The target was a PepSY domain-containing protein from Methanomicrobia.

Target sequence: MEIKNASEATEKALSFLMEKYPLRSRIAKPVKTSRENNLWIVELNIGIVRVLIATMKIDAVSGEILEYNIPPVGEQLTS

Starting antibody Fv, numbered sequentially along each chain: VH: QVQLQESGPGLVKPSETLSLTCTVSGGSISSGYWSWIRQPPGKGLEWIGYILSSGSTNYNPSLKSRVTISVDTAKNQFSLNLNSVTAADTAVYYCARVNWRIENATLIYIGMDVWGQGTPVTVSS VL: DIVMTQSPLSLPVTPGEPASMSCRSSQSLVSNMGDNLLDWYLQKPGQSPQLLIYLGSNRASGVSDRFSGSGSGTNFTLKISRVEAEDVGVYYCMQDFGELLTFGPGTKVDIK

All structures and binding outcomes described here were computed, and none was measured.

## Mutant 1: position 33 of CDR-H1

Heavy-chain Y33Q was predicted to improve binding over the starting design. The tyrosine had packed on target P22, whereas the glutamine only grazed L23, and the antibody shifted. Heavy-chain L107 gained a backbone hydrogen bond with target A28, heavy-chain T106 reached K29, and heavy-chain Y109 bonded to the L23 backbone, while contacts with T10 and E11 were lost. The benefit probably came from this repositioning. The mutant became the current lead.

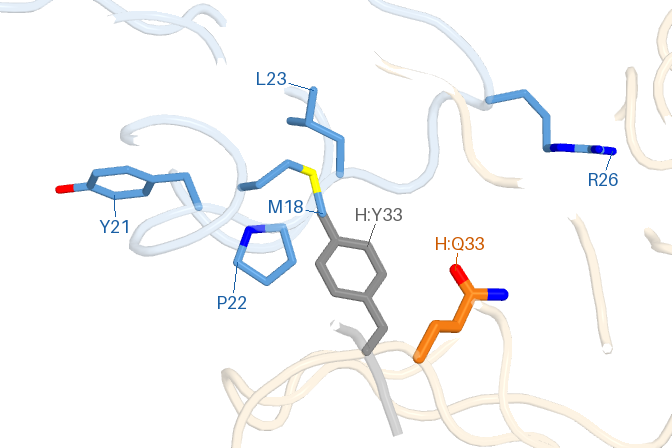
Heavy-chain Y33Q near target P22 and L23, with the old side chain gray, the new one orange and target residues blue. Only one of the repeated predictions is pictured each time, with dashes for its possible hydrogen bonds; only those that persist from model to model count as bonds in the text.

## Mutant 2: CDR-H2 and CDR-H3

With heavy-chain S53G and A105L, predicted affinity increased. Position 53 gave up a marginal contact with target P22. At 105, alanine had touched target P30, while leucine lay against S7, T10 and E11 on the helix. Its longer nonpolar side chain plausibly covered more surface, although neither swap was tested alone. Both were carried forward.

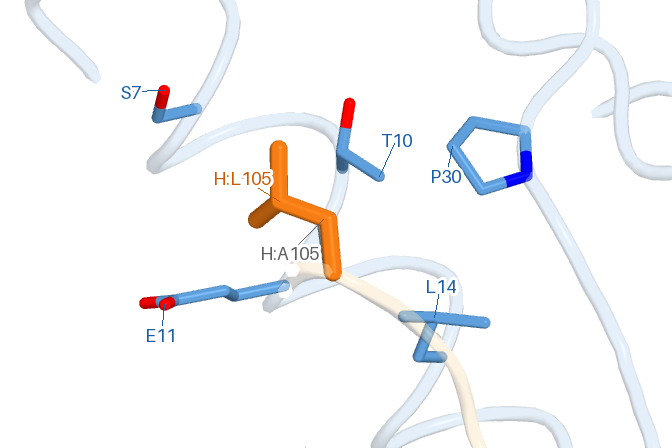
Heavy-chain A105L with target S7, T10, E11 and P30.

## Mutant 3: a leucine isomer

Heavy-chain L107I was predicted to impair binding severely. Isoleucine still packed on target L14, M18 and A28, but the backbone hydrogen bond with A28 disappeared. Branching closer to the backbone may have hindered pairing with the target strand. Leucine stayed.

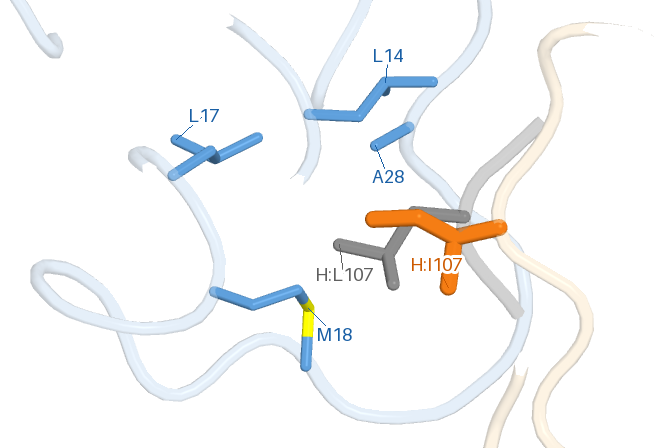
Heavy-chain L107I among target L14, L17, M18 and A28.

## Mutant 4: an amide in CDR-L1

Light-chain M33Q was predicted to be harmless, though no improvement. Like methionine, glutamine packed on target K29 and N45, but it traded the I27 contact for a hydrogen bond to the N45 backbone. The two changes may have balanced, and the current lead was kept.

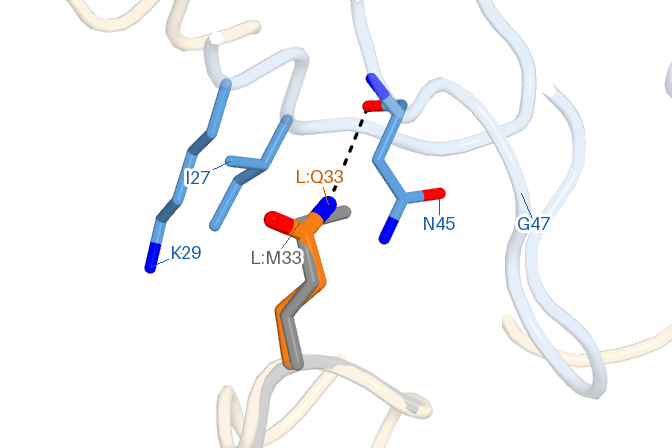
Light-chain M33Q beside target I27, K29 and N45.

## Mutant 5: a framework position

Predicted affinity fell sharply with light-chain Y54K. The tyrosine had only brushed target R26, and lysine made no lasting contact. However, heavy-chain Y109 and I110 each lost a backbone hydrogen bond to R26. A positive charge near this arginine, or removal of a supporting ring, could have unsettled the site. The swap was dropped.

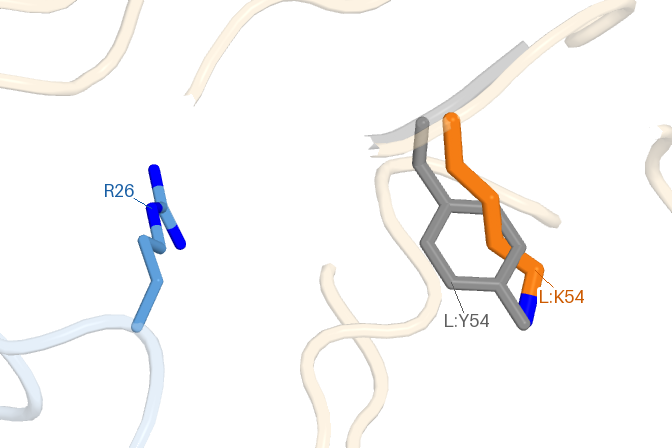
Light-chain Y54K near target R26.

## Mutant 6: three loops

Heavy-chain L105Y with light-chain S31R and G98L was predicted to be very harmful. Previously, the leucine had packed on the target helix, and the two light-chain residues had grazed target I48 and L77, respectively. The mutant could not be placed reliably on the target, so its contacts offered no explanation. All three side chains grew, making crowding conceivable. None was retained.

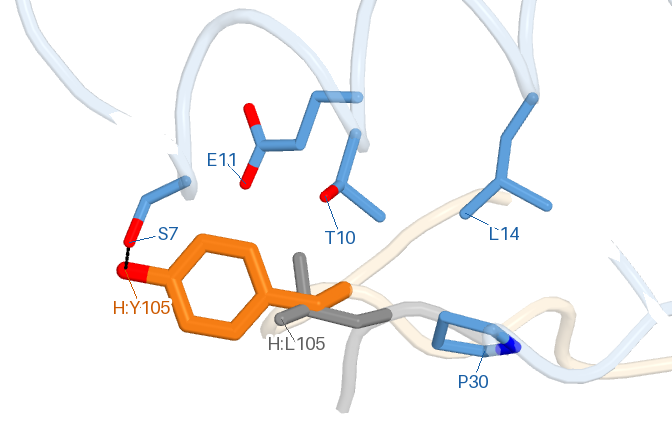
Heavy-chain L105Y with target S7, T10 and E11.

## Mutant 7: two methionines

Combining heavy-chain W100M and light-chain S31M decreased predicted affinity. Heavy-chain M100 kept tryptophan's contact with target M18 and added P22. Light-chain M31 packed on target I27, where serine had grazed I48, and light-chain M33 lost its own I27 contact. The methionines may have competed there, or the rigid tryptophan ring may have been missed. The current lead stood.

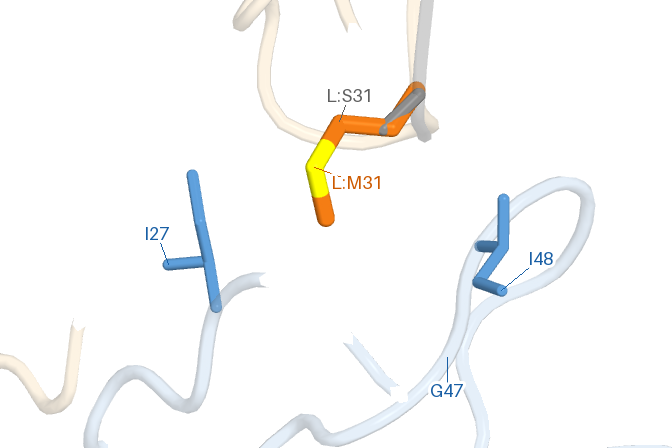
Light-chain S31M near target I27 and I48.

## Mutant 8: both CDR3 loops

Heavy-chain W100F with light-chain D96G and L101W left predicted affinity essentially unchanged. Phenylalanine still packed on target M18. Glycine gave up the salt bridge to target R26, which the new tryptophan only just reached. New contacts of heavy-chain L52, S56 and I102 with target Y21, P22 and S15 may have compensated. The swaps were not adopted.

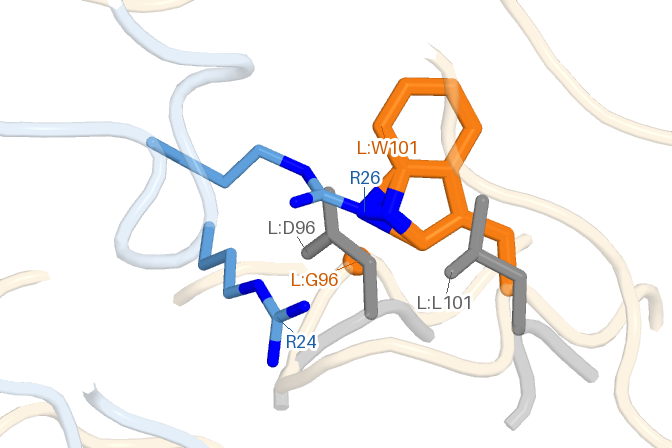
Light-chain D96G and L101W near target R24 and R26.

## Mutant 9: three polar swaps

Heavy-chain S56N and Y109D, together with light-chain S31T, were predicted to be helpful. Position 56 made no steady contact before or after, while threonine packed on target I48, which serine had merely grazed. Aspartate kept tyrosine's backbone hydrogen bonds to target R26 and added a salt bridge. Heavy-chain W100 also gained target L23 and R26, although heavy-chain I110 lost its bond to R26.

Charge pairing was an attractive explanation, but its share could not be separated from the other swaps. This mutant became the current lead.

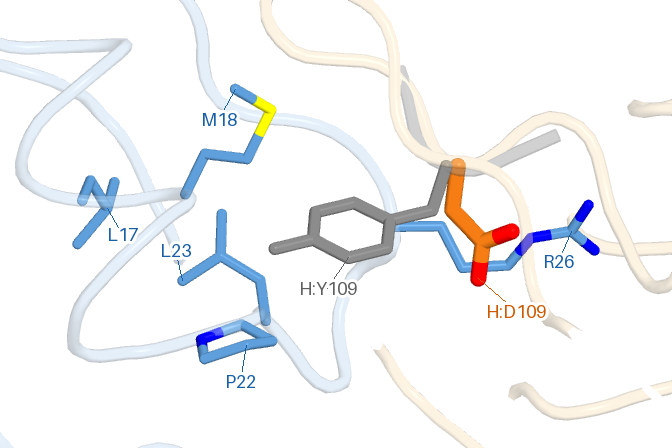
Heavy-chain Y109D with target L23 and R26.

## Mutant 10: two smaller side chains

Pairing heavy-chain L52T with light-chain D96G was predicted to impair binding greatly. Threonine preserved the contact with target P22, but glycine removed a salt bridge to R26, and heavy-chain W100 lost target L23 and R26. Because D96G had been tolerated in mutant 8, its cost may have depended on context, or L52T may have been responsible. Neither was kept.

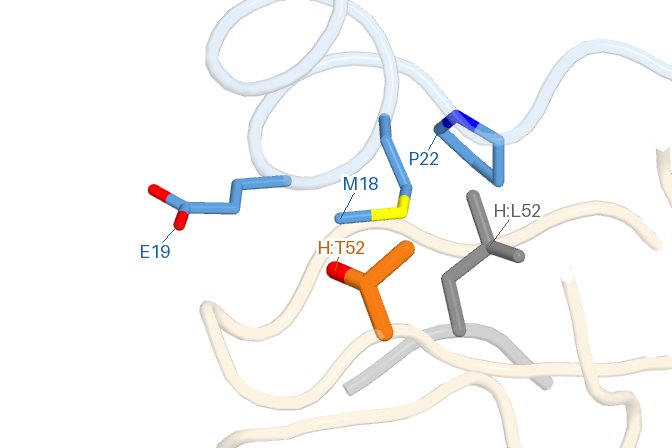
Heavy-chain L52T near target M18, E19 and P22.

## Mutant 11: CDR-H2 and CDR-L1

A large decrease in predicted affinity followed heavy-chain L52T with light-chain M33E. Threonine now only skimmed target P22 and its neighbors. Glutamate packed on target K29 and hydrogen-bonded to N45, but lacked methionine's I27 contact. Heavy-chain W100 again lost target L23 and R26, suggesting a loosened interface. The current lead remained.

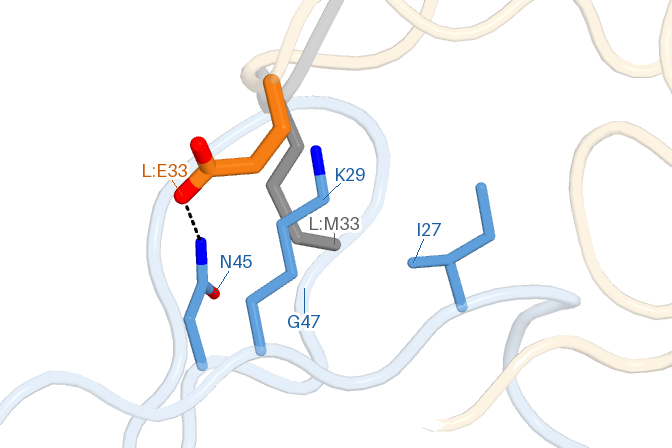
Light-chain M33E, made alongside heavy-chain L52T, with target I27, K29 and N45.

## Mutant 12: glutamate alone

By itself, light-chain M33E was predicted to be harmful. Its contacts matched those in mutant 11, with no salt bridge to target K29. Glutamine had given up I27 without penalty, so the charge was the likelier problem, perhaps because light-chain D35 already paired with K29. The loss was smaller than in mutant 11, implying that heavy-chain L52T had added to it there. Methionine stayed.

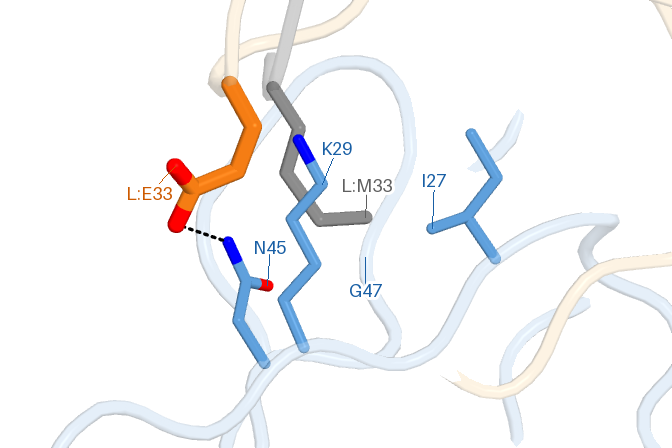
Light-chain M33E beside target I27, K29 and N45.

## Mutant 13: a ring at position 107

Heavy-chain L107F greatly decreased predicted affinity. Phenylalanine kept the backbone bond with target A28 and touched R26, but lost leucine's packing on L14 and L17. Together with the isoleucine result, this suggested a site selective for shape as well as hydrophobicity. The swap was rejected.

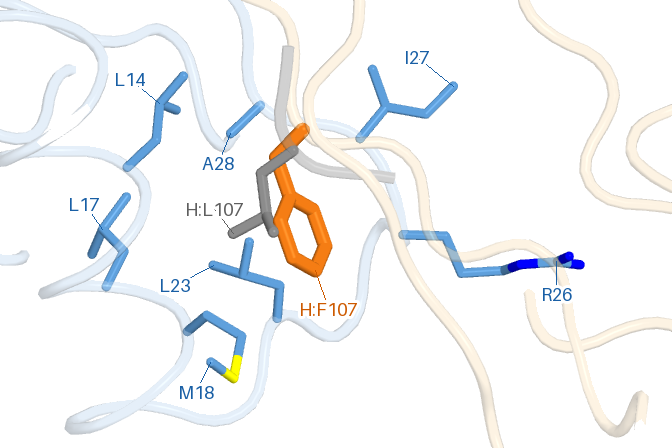
Heavy-chain L107F among target L14, L17, M18, R26 and A28.

## Mutant 14: a threonine and two rings

Heavy-chain L52T and W100F plus light-chain L101Y were predicted to impair binding. Threonine still met target P22, and position 101 made no steady contact with either side chain. Phenylalanine retained only M18 of tryptophan's target partners, losing L23 and R26. Target R26 also lost a backbone hydrogen bond from heavy-chain D109 and its salt bridge with light-chain D39. This weakened network may have caused the decline, and the current lead was kept.

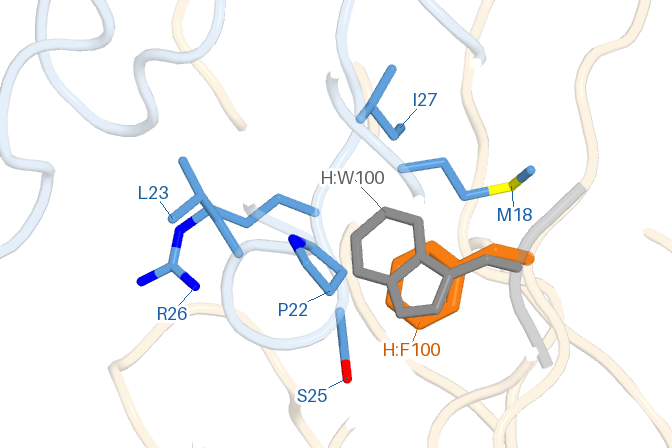
Heavy-chain W100F near target M18, L23 and R26.

## Mutant 15: two swaps in CDR-H2

Predicted affinity dropped steeply with heavy-chain L52T and S54G. Position 52 still packed on target P22, position 54 remained without a steady partner, and heavy-chain L107 lost target L17. These modest changes did not explain so large an effect. The mutant was set aside.

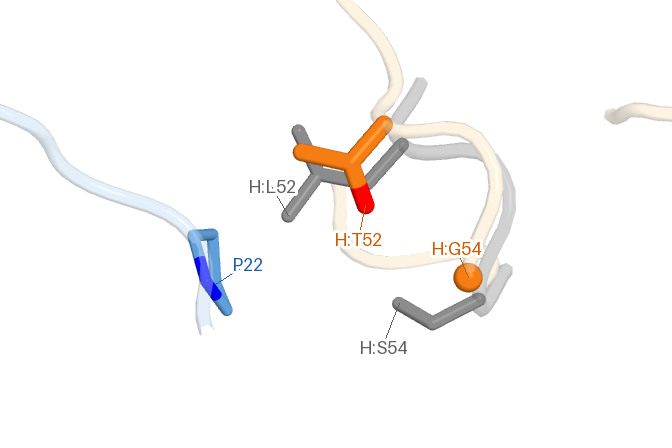
Heavy-chain L52T and S54G near target P22.

## Mutant 16: a ring in CDR-L1

Light-chain M33F was predicted to be harmful. Phenylalanine touched the same target residues as methionine, I27, K29 and N45, so the contacts gave no clear reason. A rigid ring may have fitted less well than flexible methionine or glutamine. It was not adopted.

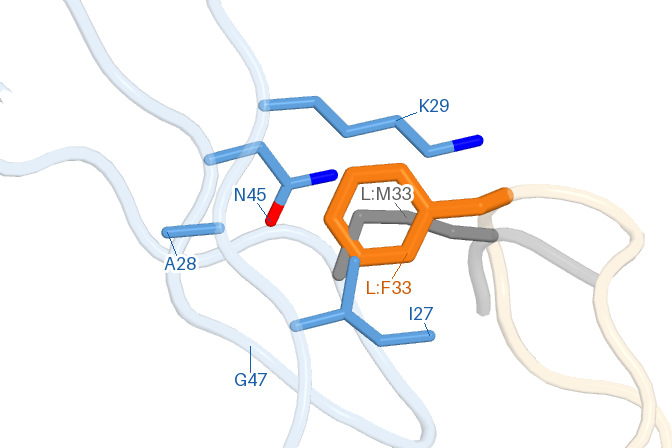
Light-chain M33F against target I27, K29 and N45.

## Mutant 17: position 96 of CDR-L3

Light-chain D96Y was predicted to impair binding strongly. Tyrosine packed on target R26 but could not replace the salt bridge, and heavy-chain D109 and light-chain L37 each lost a contact with that arginine. Since glycine had once been tolerated here, added bulk may have mattered alongside lost charge. Aspartate was retained.

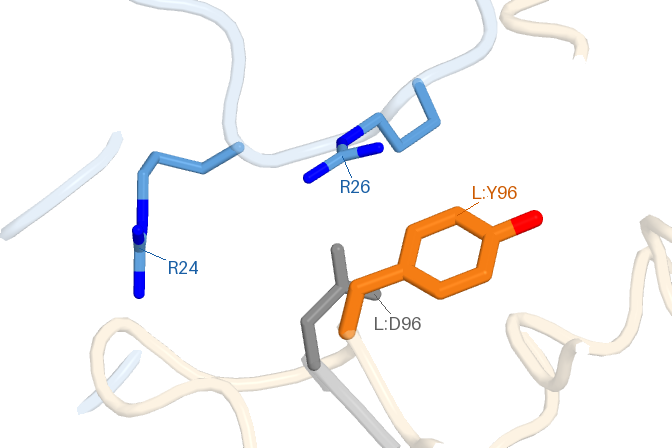
Light-chain D96Y near target R24 and R26.

## What the predictions favored

The best design was mutant 9, carrying heavy-chain Y33Q, S53G, S56N, A105L and Y109D and light-chain S31T. Its predicted binding was far better than that of the starting design, and its interface was modelled with confidence.

Final sequence: VH: QVQLQESGPGLVKPSETLSLTCTVSGGSISSGQWSWIRQPPGKGLEWIGYILGSGNTNYNPSLKSRVTISVDTAKNQFSLNLNSVTAADTAVYYCARVNWRIENLTLIDIGMDVWGQGTPVTVSS VL: DIVMTQSPLSLPVTPGEPASMSCRSSQSLVTNMGDNLLDWYLQKPGQSPQLLIYLGSNRASGVSDRFSGSGSGTNFTLKISRVEAEDVGVYYCMQDFGELLTFGPGTKVDIK

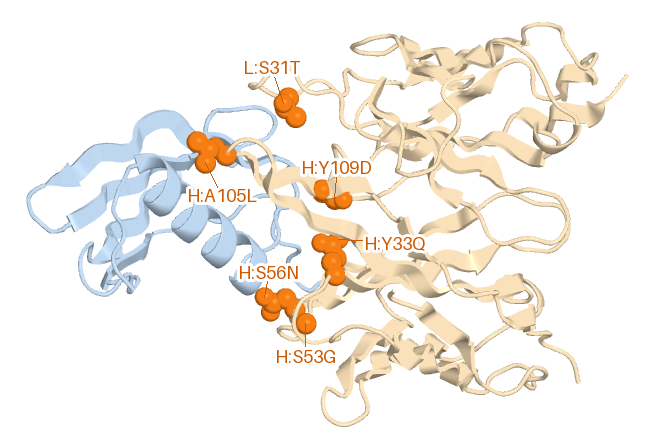
The final complex, with the target pale blue, the antibody pale orange and side chains that differ from the start as orange spheres.

The predictions favored surrounding target R26 with carboxylates, supplied by heavy-chain D109 and light-chain D39 and D96. Along the target helix they favored nonpolar side chains: heavy-chain L105 on S7, T10 and E11, I102 on L14 and S15, and W100 bridging M18 to L23 and R26. Heavy-chain 107 called for leucine, which packed on target L14, L17 and M18 while pairing with the A28 backbone.

Light-chain 33 suited a flexible, uncharged side chain against target K29 and N45. Light-chain N32 bonded to target N45 and the following loop, D35 paired with K29, and F97 covered I48 and V49, although these three antibody positions were never varied.

The predictions argued against isoleucine or phenylalanine at heavy-chain 107, glutamate or phenylalanine at light-chain 33, and lysine at light-chain 54 or tyrosine at light-chain 96, both near target R26. They also disfavored every combination that shortened heavy-chain L52 to threonine beside target P22, though that swap was never tested alone.